Scientist: The target is the regulatory protein RecX from Serratia, with this sequence: MISYCYQHNWLDDRRFANSFIASRSRKGYGAQRIRSELMQKGVDKEIVQDALAECEIDWCEQAREIALRKFGDPLPVEWKEKAKVLRYLLYRGFFQEEIQSIYRDFAQ

The starting minibinder is: QSFEESPLREFYLFLREARREGKFGSKEEAERVAIEFVKGLAPYLDRSDEEAEREGKSMVDSAFSQ

The predicted pose of the binder on its target:
Amino acid sequence: MISYCYQHNWLDDRRFANSFIASRSRKGYGAQRIRSELMQKGVDKEIVQDALAECEIDWCEQAREIALRKFGDPLPVEWKEKAKVLRYLLYRGFFQEEIQSIYRDFAQ
Amino acid sequence: QSFEESPLREFYLFLREARREGKFGSKEEAERVAIEFVKGLAPYLDRSDEEAEREGKSMVDSAFSQ
């Protein structure tokens, strides 16, 4: 009885996490922000971790798309303007590696 | 959470690279950029404006003392 109820609640939280990740990623938020928001909503840390690890979202491409939409193509290269791009993407919850991949591709 | 240090560390590394490359027009310019950076992340970092000012200046001081 108790085990069934616990597992059922875990599955409900997992379904919520999956739907939340899909919705927030479409709005241009990164995995770190989505993780924080899910935990603030009370979803267990391991459920959040598993849901993010199993999603098929390309976070580097997401960061690239949102940065180009906000700042234009090409992205700025002057250091003070690059700091604004970095701030924006970190605010949206993207990781350093995802952000740096944008500029490596541009330098190519 | 475990990632709350990461945005400030990333920005500090960015500042240090910019200093090494001679990109700062002045220390005051770098301070303004750093303060605006931390303020822009205030909800994410749980920082007041006063804390953001202190942290921004501290990061620039550290980059200049290298």
């Amino acid at each position: 009885m108790i085990s069934y109820c616990y597992q059922h609640n875990w599955l409900d939280d997992r379904r919520f996490a999956n739907s939340f990740i899909a919705s927030r990623s479409r709005k241009g938020y990164g995995a770190q922000r989505i993780r924080s928001e899910l935990m603030q909503k009370g979803v267990d840390k391991e459920i959040v971790q598993d849901a993010l690890a199993e999603c098929e979202i390309d976070w580097c491409e997401q960061a690239r798309e949102i940065a180009l939409r906000k700042f234009g193509d090409p992205l700025p290269v002057e250091w003070k303007e690059k700091a604004k791009v970095l701030r924006y993407l970190l605010y949206r919850g993207f990781f350093q590696e995802e952000i740096q991949s944008i500029y490596r591709d541009f330098a190519q | 959470q475990s990632f709350e240090e990461s945005p400030l560390r990333e920005f500090y590394l960015f500042l240090r690279e910019a200093r090494r490359e001679g990109k700062f027009g002045s220390k005051e310019e770098a301070e303004r950029v750093a303060i605006e950076f931390v303020k822009g992340l205030a909800p994410y970092l749980d920082r007041s404006d006063e804390e953001a000012e202190r942290e921004g200046k501290s990061m620039v001081d550290s980059a200049f003392s290298q």

Colleague: All the structures and binding effects we discuss are computed, not measured.

Scientist: The first round puts methionine in place of Phe14, in the binder's first helix. What happens?

Colleague: Predicted affinity falls. Phe14 rests against the target's Trp79, Lys82, Ala83 and Leu86, while methionine keeps only Lys82 and Ala83. The binder's Lys23 also loses its backbone hydrogen bond with Trp79. A broad ring probably covers this largely nonpolar patch better than a slender chain.

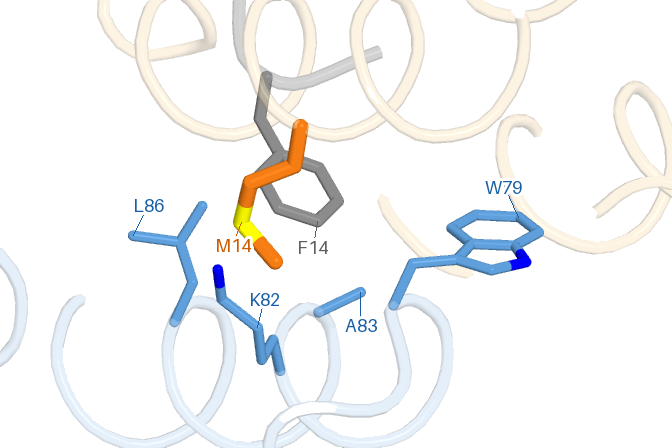
Methionine in place of Phe14 near the target's Trp79, Lys82, Ala83 and Leu86, with the old side chain gray, the new one orange and target residues blue. The close-ups each come from a single predicted structure, whose polar contacts are dashed; some don't hold up in repeat predictions, and the text doesn't count them.

Scientist: What about tyrosine in place of Gln1, at the binder's tip?

Colleague: Predicted affinity is essentially unchanged. Glutamine grazes the target's Arg35 and tyrosine grazes its Gln32, so one marginal contact replaces another.

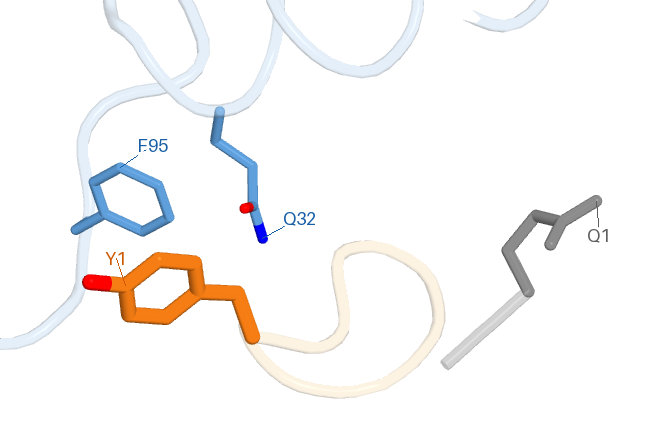
Tyrosine in place of Gln1 near the target's Gln32 and Phe95, with the old binder laid onto the new pose.

Scientist: And leucine in place of Ala30, in the second helix?

Colleague: Predicted affinity falls sharply. Ala30 only brushes the target's Trp79, and with leucine no reliable binding arrangement emerges. There may be too little room for a larger side chain, though the contacts cannot confirm that.

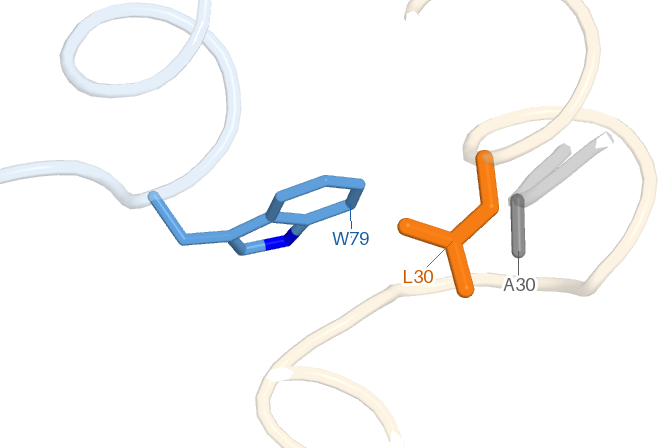
Leucine in place of Ala30, with the target's Trp79.

Scientist: How does tryptophan in place of Val33, along the same helix, fare?

Colleague: It leaves predicted affinity about level. Valine lies against the target's Trp79 and Lys80; tryptophan meets Trp79 and Ala83, and the binder shifts. Its Glu10 gains a hydrogen bond to the target's Gln100 and its Ala18 reaches Trp79, but its Lys23 loses a hydrogen bond and its Glu29 loses packing. Gains and losses seem to cancel.

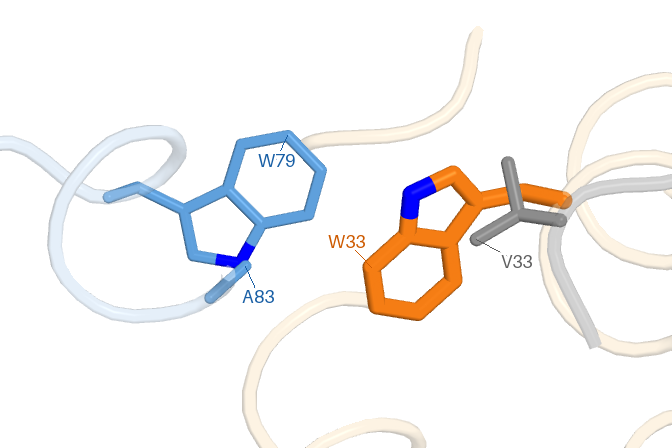
Tryptophan in place of Val33 near the target's Trp79 and Ala83, with the old binder laid onto the new pose.

Scientist: The next round combines serine in place of Glu10, alanine in place of Phe24 and glycine in place of Leu41. What is the result?

Colleague: Together they make predicted affinity fall. On the target, serine retains the hydrogen bond to Gln96 and alanine still touches Trp79. Glycine trades packing against Arg87 and Tyr91 for a backbone-to-backbone hydrogen bond with Tyr91. Three smaller residues probably bury less surface, but no single one can be blamed.

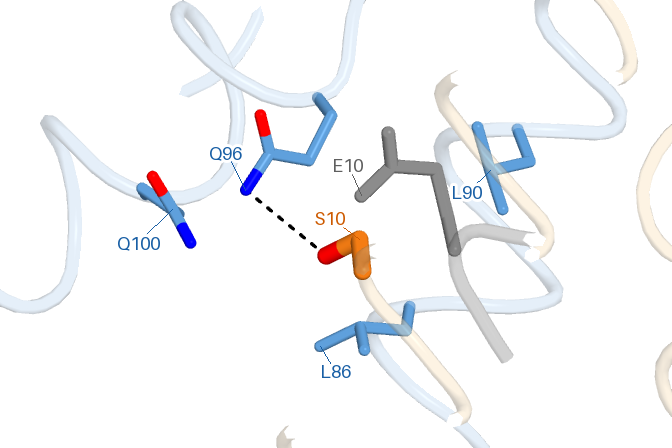
Serine in place of Glu10, with the target's Leu86, Leu90, Gln96 and Gln100.

Scientist: What about aspartate in place of Ser2, alanine in place of Leu15 and valine in place of Gly40, all together?

Colleague: There is a steep fall in predicted affinity, and the binder cannot be placed with confidence. Beforehand, Ser2 has no lasting target contact, Leu15 skims the target's Trp79, and Gly40 skims its Arg87 and Tyr91. Such light contacts don't explain the loss or identify the substitution responsible.

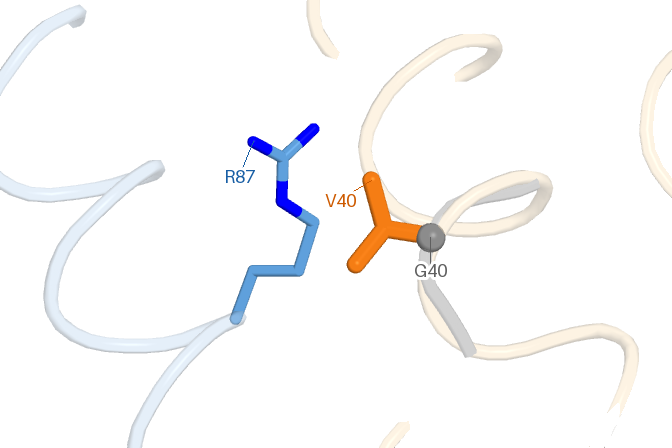
Valine in place of Gly40 near the target's Arg87, with the variant laid onto the earlier design's pose.

Scientist: How about glutamine in place of Glu29, in the second helix?

Colleague: Predicted affinity falls. Glu29 lies against the target's Trp79 and Lys80 and forms a salt bridge with the lysine. Glutamine, similar in size but neutral, holds no stable contact, and the binder sits differently. The charge pair probably helps position it.

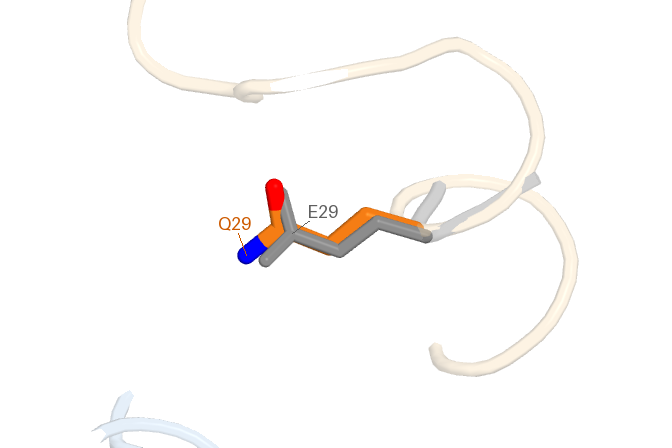
Glutamine in place of Glu29, with the old binder laid onto the new pose and no target residue near enough to draw.

Scientist: And proline in place of Glu29?

Colleague: Here predicted affinity falls a long way, with no dependable model of the complex. Proline also lacks the charge to pair with the target's Lys80, and its constrained backbone may disturb the helix as well.

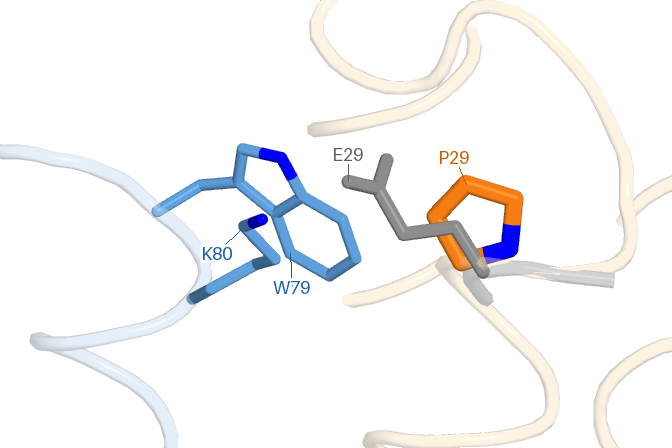
Proline in place of Glu29 near the target's Trp79 and Lys80, with the variant laid onto the earlier design's pose.

Scientist: What does aspartate in place of Glu36, further along that helix, do?

Colleague: Predicted affinity holds about steady. Both residues make a backbone hydrogen bond with the target's Arg87, so side-chain length seems to matter little. The starting design is still the current lead.

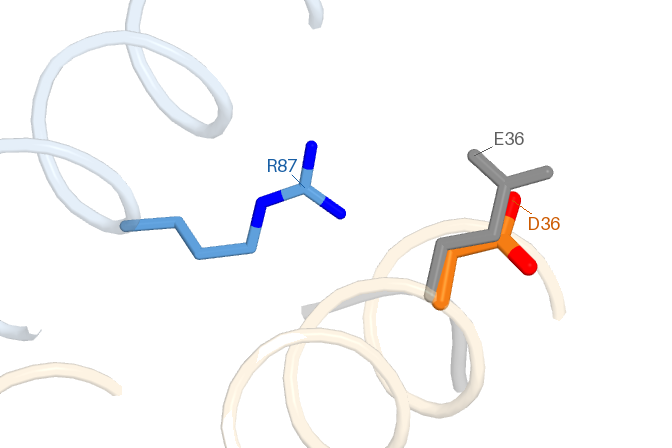
Aspartate in place of Glu36, with the target's Arg87.

Scientist: And leucine in place of Tyr44, in a binder loop?

Colleague: Predicted affinity rises, and this variant becomes the current lead. Tyrosine has no consistent target contact, while leucine just reaches the target's Leu90. A nonpolar neighbor may suit that residue, but so faint a touch hardly explains the gain.

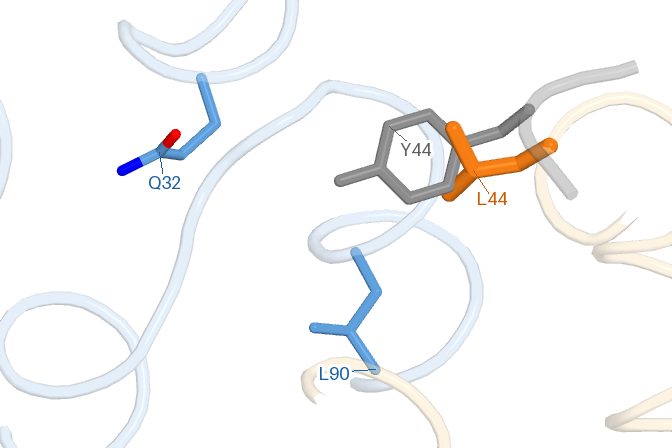
Leucine in place of Tyr44, with the target's Gln32 and Leu90.

Scientist: With Leu44 kept, what does histidine in place of Phe37, in the second helix, give?

Colleague: A large fall in predicted affinity. Phe37 nestles against the target's Leu86, Arg87 and Leu90, whereas the histidine variant finds no convincing placement. A smaller, more polar ring is probably a poor partner for those leucines.

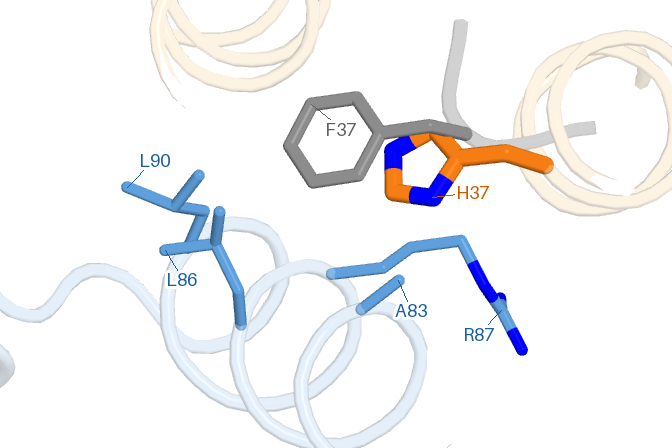
Histidine in place of Phe37, with the target's Ala83, Leu86, Arg87 and Leu90.

Scientist: How about tyrosine in place of Phe24, in the loop between the helices?

Colleague: Predicted affinity falls. Either ring sits against the target's Trp79, so the contacts don't show why. The added hydroxyl may be awkward to accommodate there.

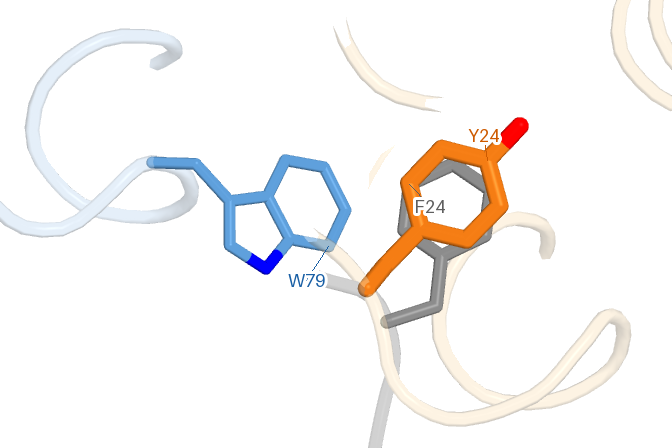
Tyrosine in place of Phe24, with the target's Trp79.

Scientist: What comes of isoleucine in place of Pro7, in the first helix?

Colleague: Predicted affinity rises sharply, making this the current lead. Proline touches the target's Leu90; isoleucine keeps that contact and adds its Phe95. The binder's Ser6 and Glu10 also reach Phe95, and its Phe3 meets the target's Ser36. Broader nonpolar coverage probably outweighs the packing lost between the binder's Glu10 and Phe37 and the target's Gln96 and Leu86, respectively.

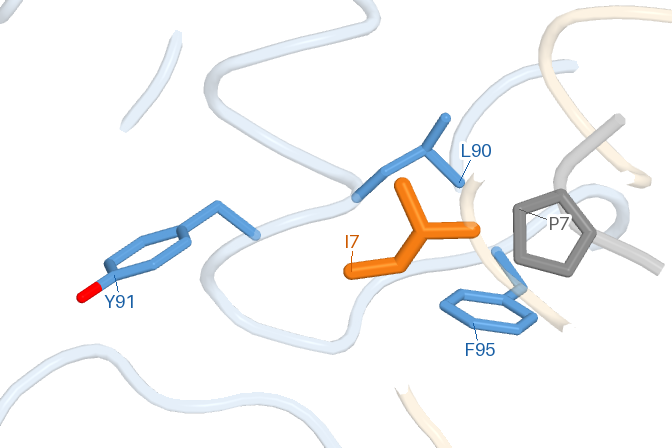
Isoleucine in place of Pro7, with the target's Leu90, Tyr91 and Phe95.

Scientist: On top of Ile7 and Leu44, what about valine in place of Glu10, glutamine in place of Glu17 and glycine in place of Leu41?

Colleague: With this trio predicted affinity rises, and all three enter the current lead. On the target, Glu10 touches Leu90 and Phe95 and hydrogen-bonds to the backbone of Gln96; valine instead packs against Leu90 and Phe106. Glu17 has no persistent contact, but glutamine hydrogen-bonds to the backbone of the target's Asp105, Ala107 and Gln108. Its amide can donate hydrogen bonds, and avoids placing negative charge near Asp105.

Glycine gives up leucine's packing on the target's Arg87 and Tyr91, merely grazing the latter, while the binder's Phe14 gains the target's Phe106. Engaging the target's tail plausibly helps, but no substitution can be credited alone, and Gly41 also appears in an earlier combination that fares worse.

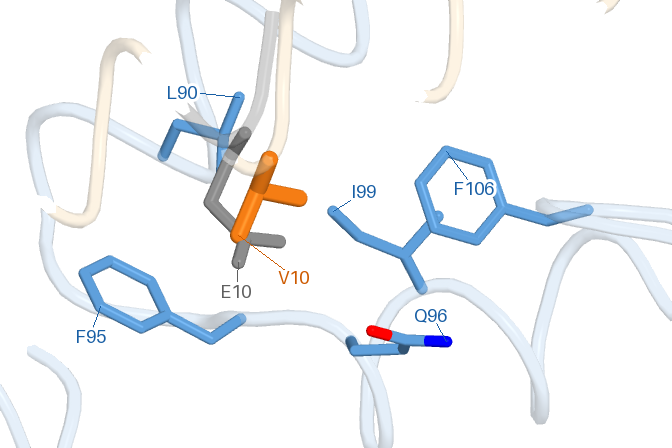
Valine in place of Glu10, with the target's Leu90, Phe95, Gln96, Ile99 and Phe106.

Scientist: How does leucine in place of Phe14 do in this design?

Colleague: Predicted affinity falls steeply, and no trustworthy bound arrangement remains. Phe14 now spans the target's Trp79, Lys82, Ala83, Leu86 and Phe106. Methionine also does worse here, so being nonpolar seems insufficient without the flat aromatic ring.

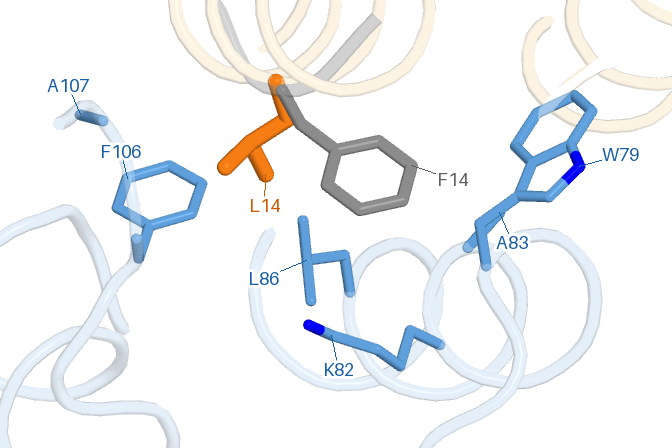
Leucine in place of Phe14 near the target's Trp79, Lys82, Ala83, Leu86, Phe106 and Ala107, with the variant laid onto the earlier design's pose.

Scientist: And glutamine in place of Leu15, next door?

Colleague: The fall in predicted affinity is large. Leucine only brushes the target's Trp79, and glutamine makes no lasting contact. Further away, the binder's Phe3, Ser6 and Ile7 all lose the target's Phe95, though its Val10 gains Gln96. Leu15 may support the binder's own fold, which would also fit the poor result of the combination containing Ala15.

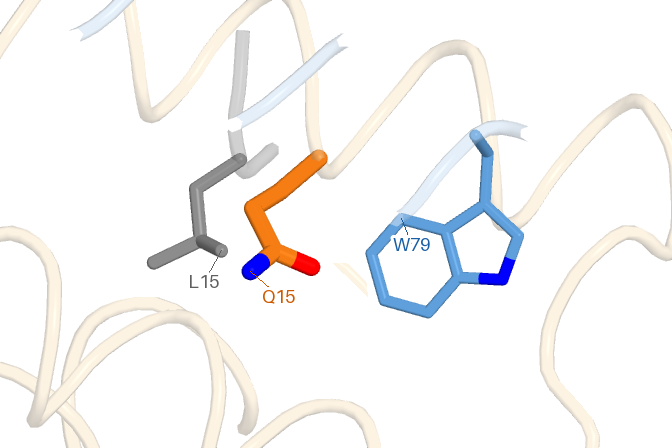
Glutamine in place of Leu15, with the target's Trp79.

Scientist: Which design comes out best overall?

Colleague: The one carrying Ile7, Val10, Gln17, Gly41 and Leu44. Its predicted affinity is far above the starting design's, and its interface is modelled with confidence. Its sequence is: QSFEESILRVFYLFLRQARREGKFGSKEEAERVAIEFVKGGAPLLDRSDEEAEREGKSMVDSAFSQ

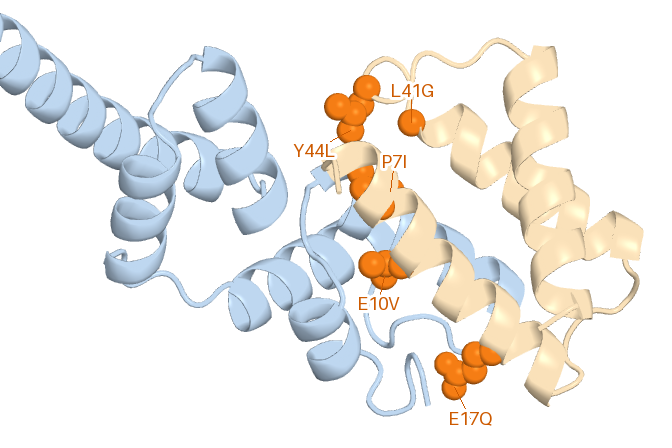
The whole final complex, with the target pale blue, the binder pale orange and side chains that differ from the start as orange spheres.

Scientist: So what does this target want from a binder?

Colleague: The predictions favor nonpolar coverage from the target's Trp79 through Leu86, Leu90 and Tyr91 to Phe95 and Phe106. On the binder, that means phenylalanines at 14 and 37 and a branched hydrophobic residue such as isoleucine at 7. Phe3 extends the contact around the target's Phe95, Phe24 rests on its Trp79, and leucine is preferred to tyrosine at 44.

Around that core, they favor an acidic residue at 29, facing the target's Lys80. Valine at 10 and glutamine at 17, reaching the target's tail, are supported only as a group with Gly41. Binder positions 1, 33 and 36 tolerate the substitutions tried.

They disfavor replacing the ring at 14 with a nonaromatic chain, adding polarity at 15, 24 or 37, enlarging Ala30, and removing the charge at 29, especially with proline.